# Fitting a nanobody to the side of a four-helix bundle

The site on this bacterial four-helix bundle protein poses a mixed chemical problem. Leucine, isoleucine, methionine and phenylalanine side chains lie close to a histidine and to charged lysine and arginine groups. A binder must displace water from this surface while compensating any polar group it buries.

Target sequence: MDMVVQIYQLSTAFPNSEIYRLTSQITRAASSVPANIAEGHARGTTKIDFAHFLAIAKGSLMETETFLMLAVRLNNLTPEQANPTLSLITEISKMLTSLRYRILNN

Starting nanobody: QVQLQESGGGLVQPGGSLRLSCAASGSLSDIIGMGWYRQTPGNQRELVATIYLGVLPKYADSLKGRFTISRENAENTVYLQMNSLKPEDTAIYYCKYSELTESADIYYYWGQGTQVTVSS

Modelled complex:
Amino acid sequence: MDMVVQIYQLSTAFPNSEIYRLTSQITRAASSVPANIAEGHARGTTKIDFAHFLAIAKGSLMETETFLMLAVRLNNLTPEQANPTLSLITEISKMLTSLRYRILNN
Amino acid sequence: QVQLQESGGGLVQPGGSLRLSCAASGSLSDIIGMGWYRQTPGNQRELVATIYLGVLPKYADSLKGRFTISRENAENTVYLQMNSLKPEDTAIYYCKYSELTESADIYYYWGQGTQVTVSS
């Protein structure tokens, strides 16, 4: 399952009082991950530009992680609900770091 | 060397569904993206959906959740499930793969295209 879809699905468990705060922030951050990869991958970008957008994408990914951990601390989610998505975030983070390293060191 | 073959296009009524597939022949090193673009006459190809890093789909904003991109595990095949099709979805659909070579160059491969026609 796609990390962004998982985040949207998890956010449906947030109380209505969080709609404009946590829900808005975590869904924006999660959606920015593939959006920045797509922008760096676009026709006409250089490898250096792509590496830059990969770094931005990783920043958005870490922001998503932070908001997800906050949701658990606020009891909007249980650890069991969040852990599969946290594991996927870790996997994606490693992929982004590895890809960026290969681009910059060749 | 690498060639992409699309299948699954055709004629469908509004509200209908189609599933496109794209398979790569040949060897690819590291796939950055696997996805779909579409083109209408007189226009540039536009993004429909791409899976980045095998796990991160990106969709064009205009699709409103009607399309789902997926890939086969262990295979170089990408699928596009198109639901609730509208006449404005009529286009030639192209698959596009991108790879990072051993020399860290980024190469792009395009399929031949498959026609999708949505009409009553």

All structures and outcomes here are a model's predictions, unverified by experiment. Numbering runs sequentially along each chain rather than by an antibody scheme. Each mutant is made from the current lead, the best nanobody so far.

## 1. Asp30Ser and Ala104Val

Q: How is predicted binding affected by Asp30Ser and Ala104Val?

A: Very negatively. In the starting design, Asp30 in CDR1 forms a salt bridge with target Arg102, while Ala104 in CDR3 makes a backbone hydrogen bond to target Lys47. Serine cannot supply that charge, but the mutant has no reliable placement, so the cause stays open.

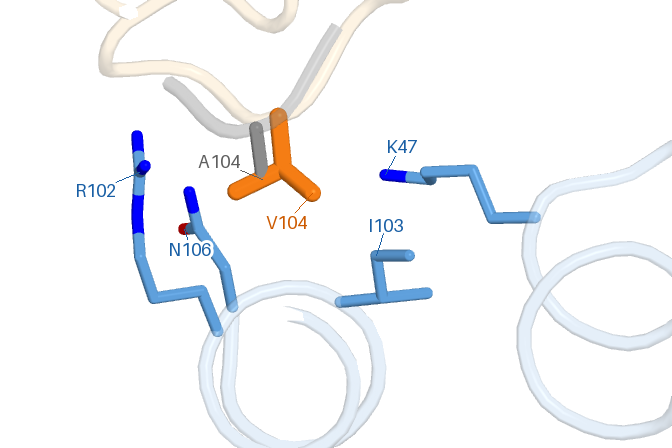
Ala104Val near target Lys47, Arg102, Ile103 and Asn106, with the old side chain gray, the new one orange and target residues blue. These views use one predicted model apiece and draw its polar contacts as dashes; the text goes by what most predictions agree on, which may be fewer bonds.

## 2. Ala104Lys and Tyr108Lys

Q: What's the likely effect of Ala104Lys and Tyr108Lys?

A: Likely a large loss in binding. Tyr108 in CDR3 normally rests against target His41 and hydrogen-bonds to its backbone. The new contacts are uncertain, though two added positive charges may be unwelcome near target Lys47 and Arg102.

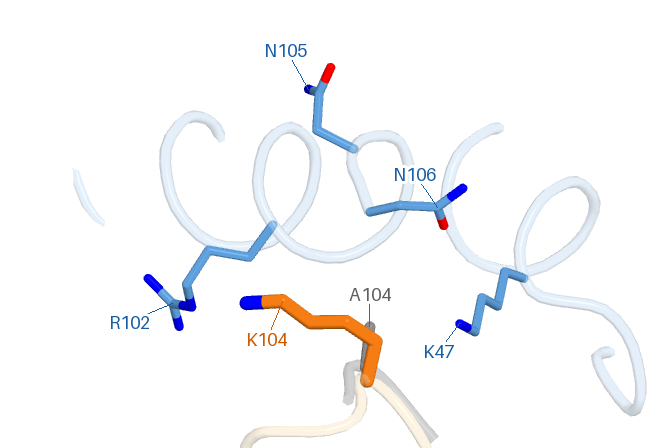
Ala104Lys near target Lys47, Arg102, Asn105 and Asn106.

## 3. Asp30Val and Ile106Val

Q: Do Asp30Val and Ile106Val give better predicted affinity than the current lead has?

A: No, poorer affinity. Val30 gives up the salt bridge to target Arg102, and Val106 in CDR3 only grazes target Phe50, where isoleucine sits snugly. The backbone bond from binder Ala104 to target Lys47 also disappears. Any of these losses could contribute.

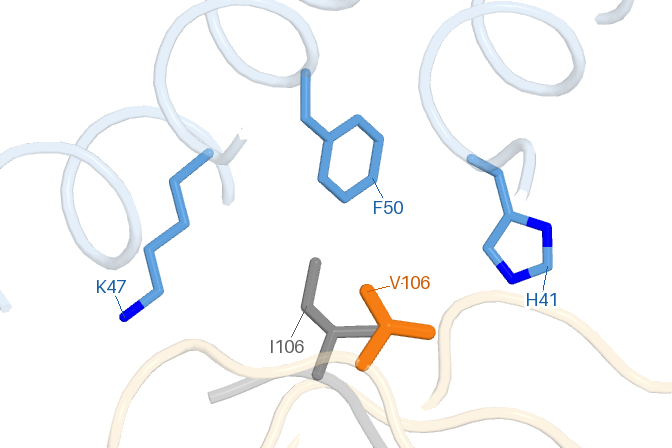
Ile106Val near target His41, Lys47 and Phe50.

## 4. Val55Ile and Ser103Tyr

Q: How is modelled binding affected by Val55Ile and Ser103Tyr?

A: Positively, and this mutant becomes the current lead. Ile55 in CDR2 keeps valine's contact with target Ile92 and also reaches target Met95. Tyr103 in CDR3, like serine, merely brushes target Lys47 and Asn106. Extra nonpolar burial is a plausible reason, although neither mutation is tested alone.

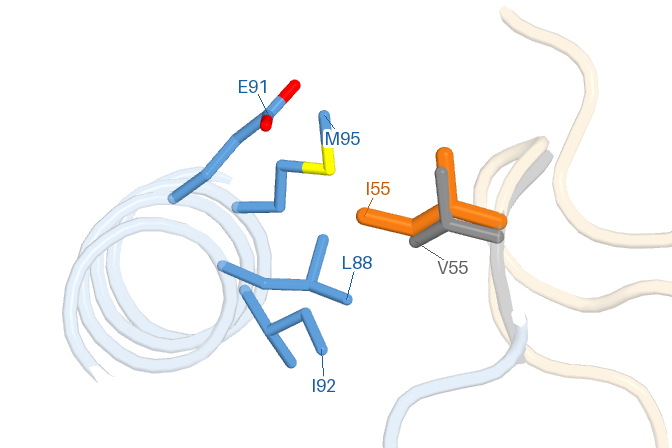
Val55Ile near target Leu88, Glu91, Ile92 and Met95.

## 5. Tyr52Phe, Leu53Phe and Leu56Phe

Q: What's the likely effect of Tyr52Phe, Leu53Phe and Leu56Phe?

A: Likely a steep loss in binding. In the current lead's CDR2, Tyr52 covers target Ile37, Ala38 and His41, while the two leucines meet target Ile92, Met95 and Leu96. Two extra rings may crowd this patch, but no dependable bound structure emerges to show it.

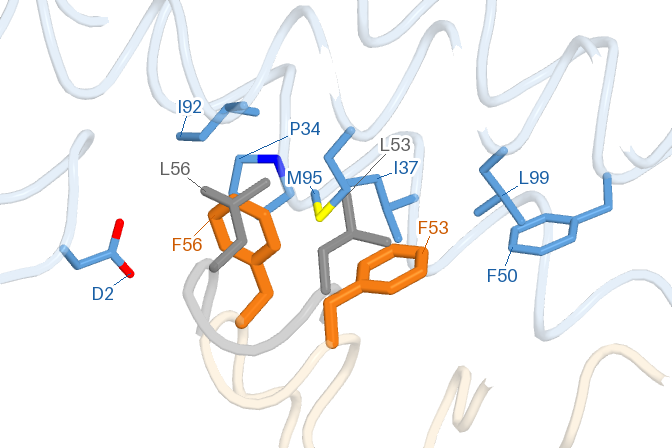
Leu53Phe and Leu56Phe near target Asp2, Pro34, Ile37, Phe50, Ile92, Met95 and Leu99.

## 6. Leu100Arg and Ile106Tyr

Q: Do Leu100Arg and Ile106Tyr improve on the current lead's computed affinity?

A: No, it is far poorer. In CDR3, Leu100 lies against target Arg102, and Ile106 against target Phe50. The mutant cannot be placed with confidence. Possibly the two arginines repel each other, or tyrosine is too bulky for isoleucine's space.

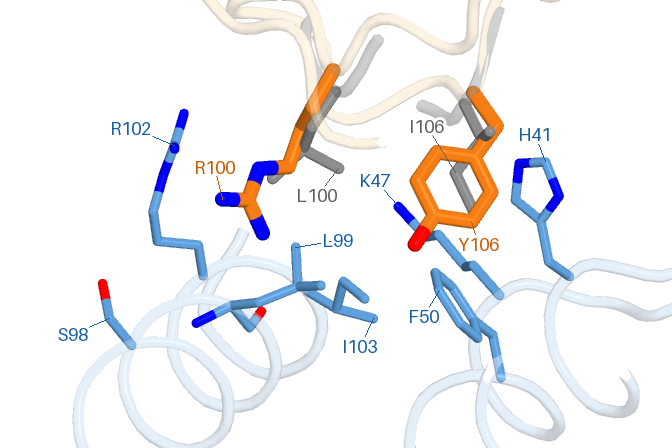
Leu100Arg and Ile106Tyr, laid onto the earlier design's pose, near target His41, Lys47, Phe50, Leu99, Arg102 and Ile103.

## 7. Ile31Val and Lys58Tyr

Q: How is predicted binding affected by Ile31Val and Lys58Tyr?

A: Positively, so both are carried forward. In CDR2, Lys58 touches only target Ala35, whereas Tyr58 spreads over target Pro34, Ala35 and Ala38. A flat ring probably suits these small nonpolar side chains. Binder position 31 has no lasting contact either way, though it could act indirectly.

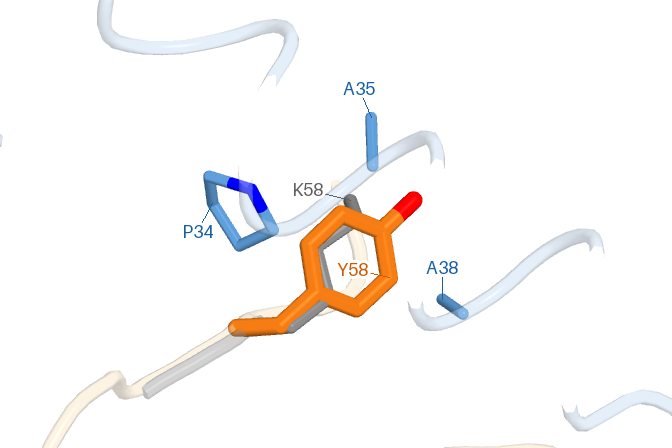
Lys58Tyr near target Pro34, Ala35 and Ala38.

## 8. Tyr52Phe, Thr101Ser and Tyr107Glu

Q: What's the likely effect of Tyr52Phe, Thr101Ser and Tyr107Glu?

A: Likely a gain in binding, and all three join the current lead. Phe52 still covers target Ile37, Ala38 and His41, so the hydroxyl appears dispensable, and binder Ile32 now reaches target Leu99. Neither mutated CDR3 position steadily touches the target before or after, and the contacts do not reveal which mutation helps.

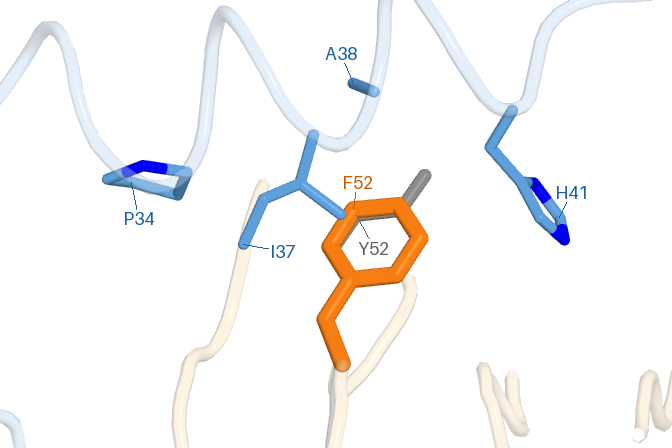
Tyr52Phe near target Pro34, Ile37, Ala38 and His41.

## 9. Leu28Ile, Glu99Asp and Ala104Asp

Q: Do Leu28Ile, Glu99Asp and Ala104Asp give better expected affinity than the current lead has?

A: No, about equal affinity, so none is kept. Asp104 gains a salt bridge to target Arg102 and trades the backbone bond with target Lys47 for one with target Asn106. The cost of dehydrating a carboxylate may cancel the benefit. Binder positions 28 and 99 remain without steady contacts.

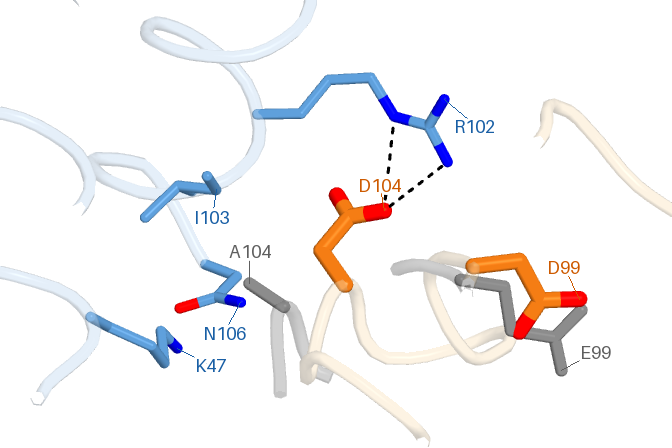
Ala104Asp and Glu99Asp, shown with target Lys47, Arg102, Ile103 and Asn106.

## 10. Glu102Asp and Ile106Leu

Q: How is computed binding affected by Glu102Asp and Ile106Leu?

A: It isn't, really, and the current lead stands. Leu106 preserves the contact with target Phe50, while binder position 102 still only skims target Asn106. Binder Asp105 loses its salt bridge to target Lys47, perhaps offset by new hydrogen bonds from binder Tyr103 and Tyr108.

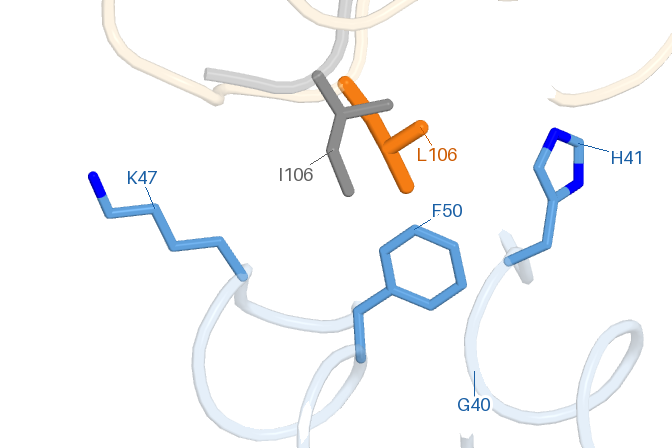
Ile106Leu near target Gly40, His41, Lys47 and Phe50.

## 11. Leu56Thr and Ala104Asp

Q: What's the likely effect of Leu56Thr and Ala104Asp?

A: Likely a severe loss in binding, with no trustworthy pose. Ala104Asp is tolerated in mutant 9, so suspicion falls, without proof, on Leu56Thr. Leucine rests on target Ile92, which a shorter, more polar threonine may cover poorly.

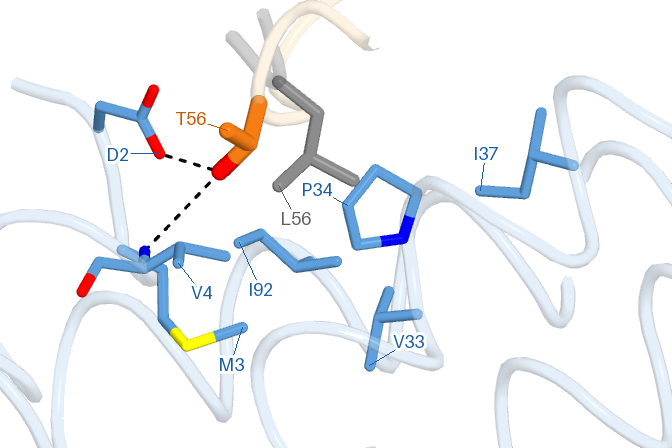
Leu56Thr near target Asp2, Met3, Val4, Val33, Pro34, Ile37 and Ile92.

## 12. Asp30Tyr and Tyr58Met

Q: Do Asp30Tyr and Tyr58Met raise predicted affinity above the current lead's?

A: No, it drops sharply. Met58 touches the same target residues as the ring it replaces. Tyr30 lies against target Leu99 and Arg102 but cannot form aspartate's salt bridge, and binder Asp105 loses its bridge to target Lys47. Losing both ion pairs may outweigh the hydrogen bonds that binder Tyr108 gains.

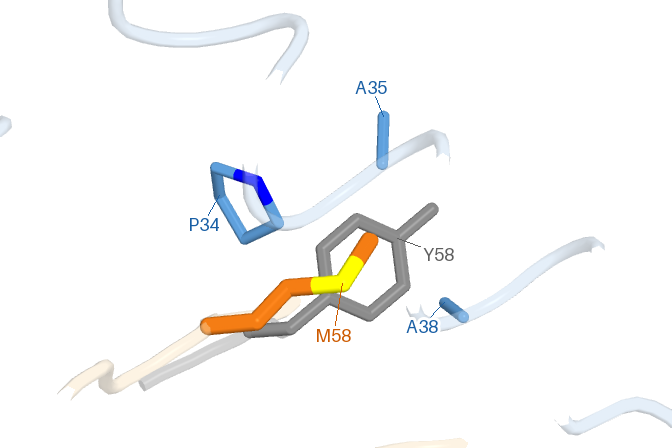
Tyr58Met near target Pro34, Ala35 and Ala38.

## 13. Phe52Trp and Leu100Phe

Q: How is modelled binding affected by Phe52Trp and Leu100Phe?

A: Negatively. Trp52 keeps the old contacts and adds a hydrogen bond to the backbone of target Pro34. However, Phe100 loses leucine's contact with target Leu99, and target Lys47 loses its salt bridge to binder Asp105 and its packing with binder Ile106. The larger side chains may be displacing CDR3.

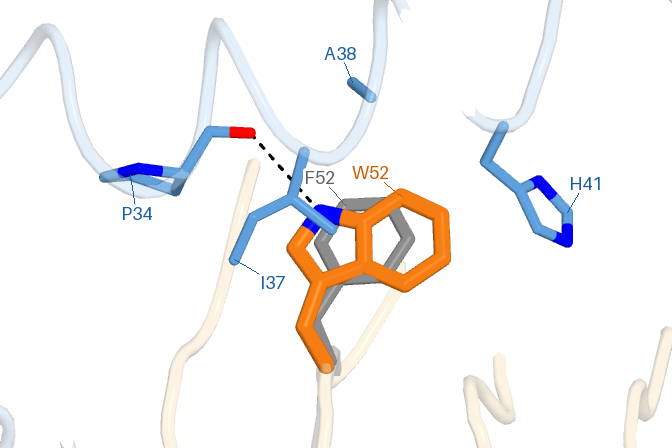
Phe52Trp near target Pro34, Ile37, Ala38 and His41.

## 14. Tyr58Leu and Ala104Glu

Q: What's the likely effect of Tyr58Leu and Ala104Glu?

A: Likely a loss in binding. Glu104 adds a salt bridge to target Arg102, but Leu58 falls short of target Ala38. Binder Ile32 also leaves target Leu99, and binder Leu100 leaves target Ile103. The new ion pair apparently cannot repay the lost nonpolar contact.

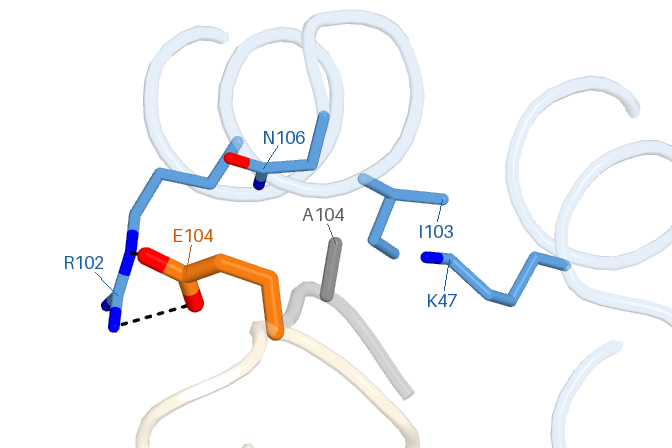
Ala104Glu near target Lys47, Arg102, Ile103 and Asn106.

## 15. Ile55Glu and Tyr103Ser

Q: Do Ile55Glu and Tyr103Ser give better predicted affinity than the current lead has?

A: No, poorer affinity. Ile55 sits against target Leu88, Glu91 and Ile92, and glutamate keeps only the two nonpolar partners. A negative charge probably fits badly beside hydrocarbon and another acid. Ser103 makes the same glancing contacts as tyrosine, though its share cannot be separated.

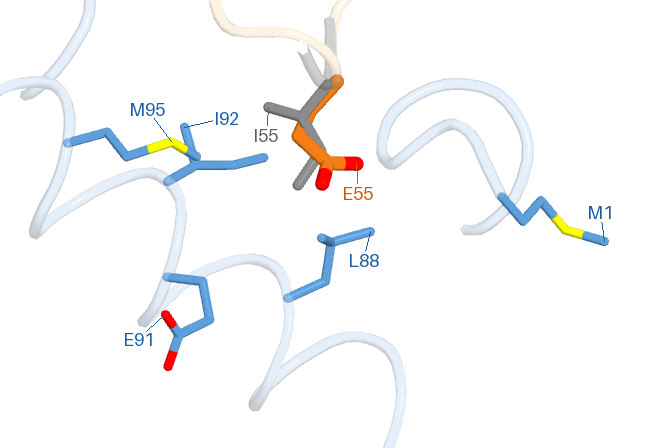
Ile55Glu near target Met1, Leu88, Glu91, Ile92 and Met95.

## 16. Ile32Met and Leu100Tyr

Q: How is expected binding affected by Ile32Met and Leu100Tyr?

A: Very negatively. Met32 in CDR1 keeps target Phe50 and Leu99 and adds target His41, while Tyr100 adds hydrogen bonds to the backbone of target Arg102 and Ile103. Binder Ser98 and Ile106 lose packing with target His41 and Lys47, respectively. These changes do not readily explain so large a drop.

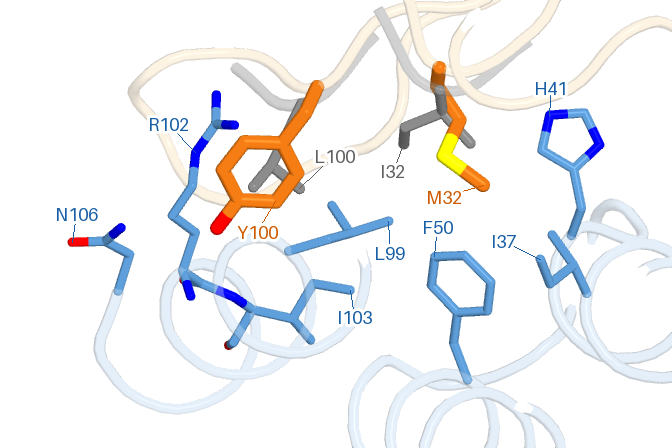
Leu100Tyr and Ile32Met near target Ile37, His41, Phe50, Leu99, Arg102, Ile103 and Asn106.

## 17. Gly54Leu and Glu102His

Q: What's the likely effect of Gly54Leu and Glu102His?

A: Likely a loss in binding. Binder position 54 has no stable target contact with either residue, and His102 gives up only a faint touch on target Asn106, so the contacts explain little. Glycine may allow a CDR2 backbone shape that leucine resists.

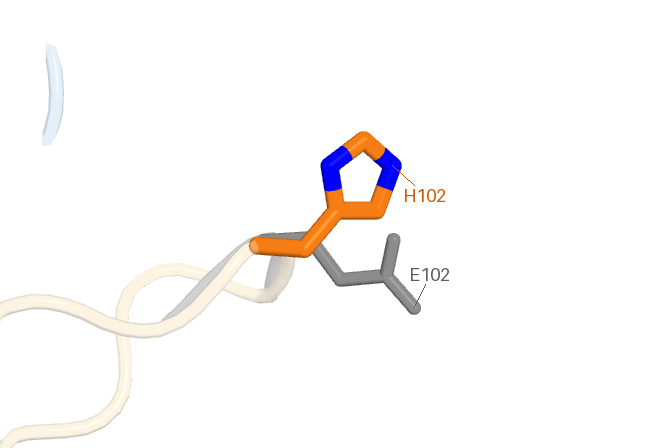
Glu102His, with no target residue close enough to be drawn.

## 18. Phe52Leu and Ala104Gln

Q: Do Phe52Leu and Ala104Gln improve on the current lead's modelled affinity?

A: No, it is poorer. Leu52 picks up target Pro34 but loses target His41, which also stops packing against binder Ser98. Gln104 lacks alanine's backbone bond to target Lys47. The histidine may prefer an aromatic neighbor, although the missing hydrogen bond could matter as much.

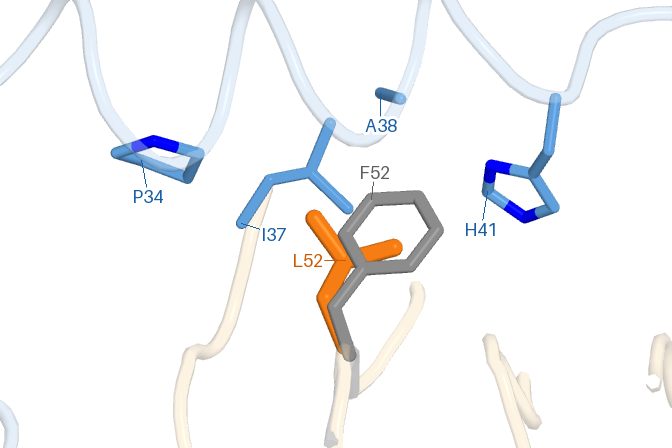
Phe52Leu near target Pro34, Ile37, Ala38 and His41.

## What this target wants from a binder

The best design is mutant 8, which carries Ile31Val, Tyr52Phe, Val55Ile, Lys58Tyr, Thr101Ser, Ser103Tyr and Tyr107Glu. It is predicted to bind far better than the starting nanobody, with a confidently modelled interface.

Final sequence: QVQLQESGGGLVQPGGSLRLSCAASGSLSDVIGMGWYRQTPGNQRELVATIFLGILPYYADSLKGRFTISRENAENTVYLQMNSLKPEDTAIYYCKYSELSEYADIEYYWGQGTQVTVSS

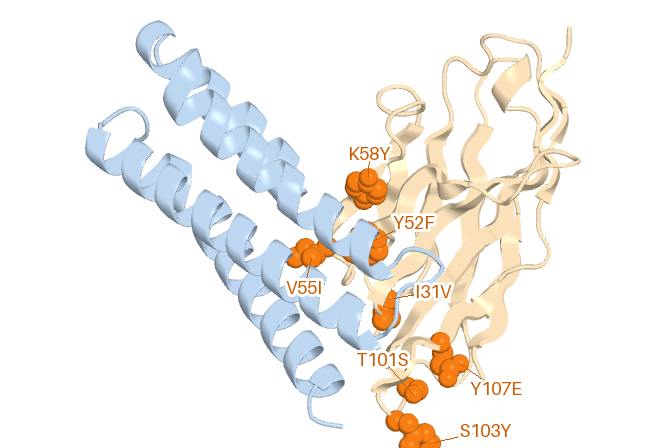
The whole final complex, with the target pale blue, the binder pale orange and side chains that differ from the start as orange spheres.

Because the mutations come in groups, preferences at single positions are inferences. In CDR2, the predictions favor two aromatic rings: Phe52 over target Ile37, Ala38 and His41, and Tyr58 over target Pro34, Ala35 and Ala38. They favor branched aliphatic side chains at binder positions 53, 55 and 56, along the target helix from Leu88 to Leu96. The same chemistry suits binder Ile32, Leu100 and Ile106, which together cover target Phe50, Leu99 and Ile103, with leucine an acceptable substitute at binder position 106.

Around this packing, the favored design keeps salt bridges from binder Asp30 to target Arg102 and from binder Asp105 to target Lys47. Hydrogen bonds link binder Ser98 to target His41, the backbone of binder Ala104 to target Lys47, and framework Gln44 to target Arg43.

The predictions disfavor mutants that remove the acid at binder position 30, replace the interface leucines with rings, put polar groups at binder positions 55 or 56, add positive charge to CDR3, or replace binder Gly54. An extra hydrogen bond or salt bridge is no guarantee of better predicted binding, so each should be weighed against the contacts lost elsewhere.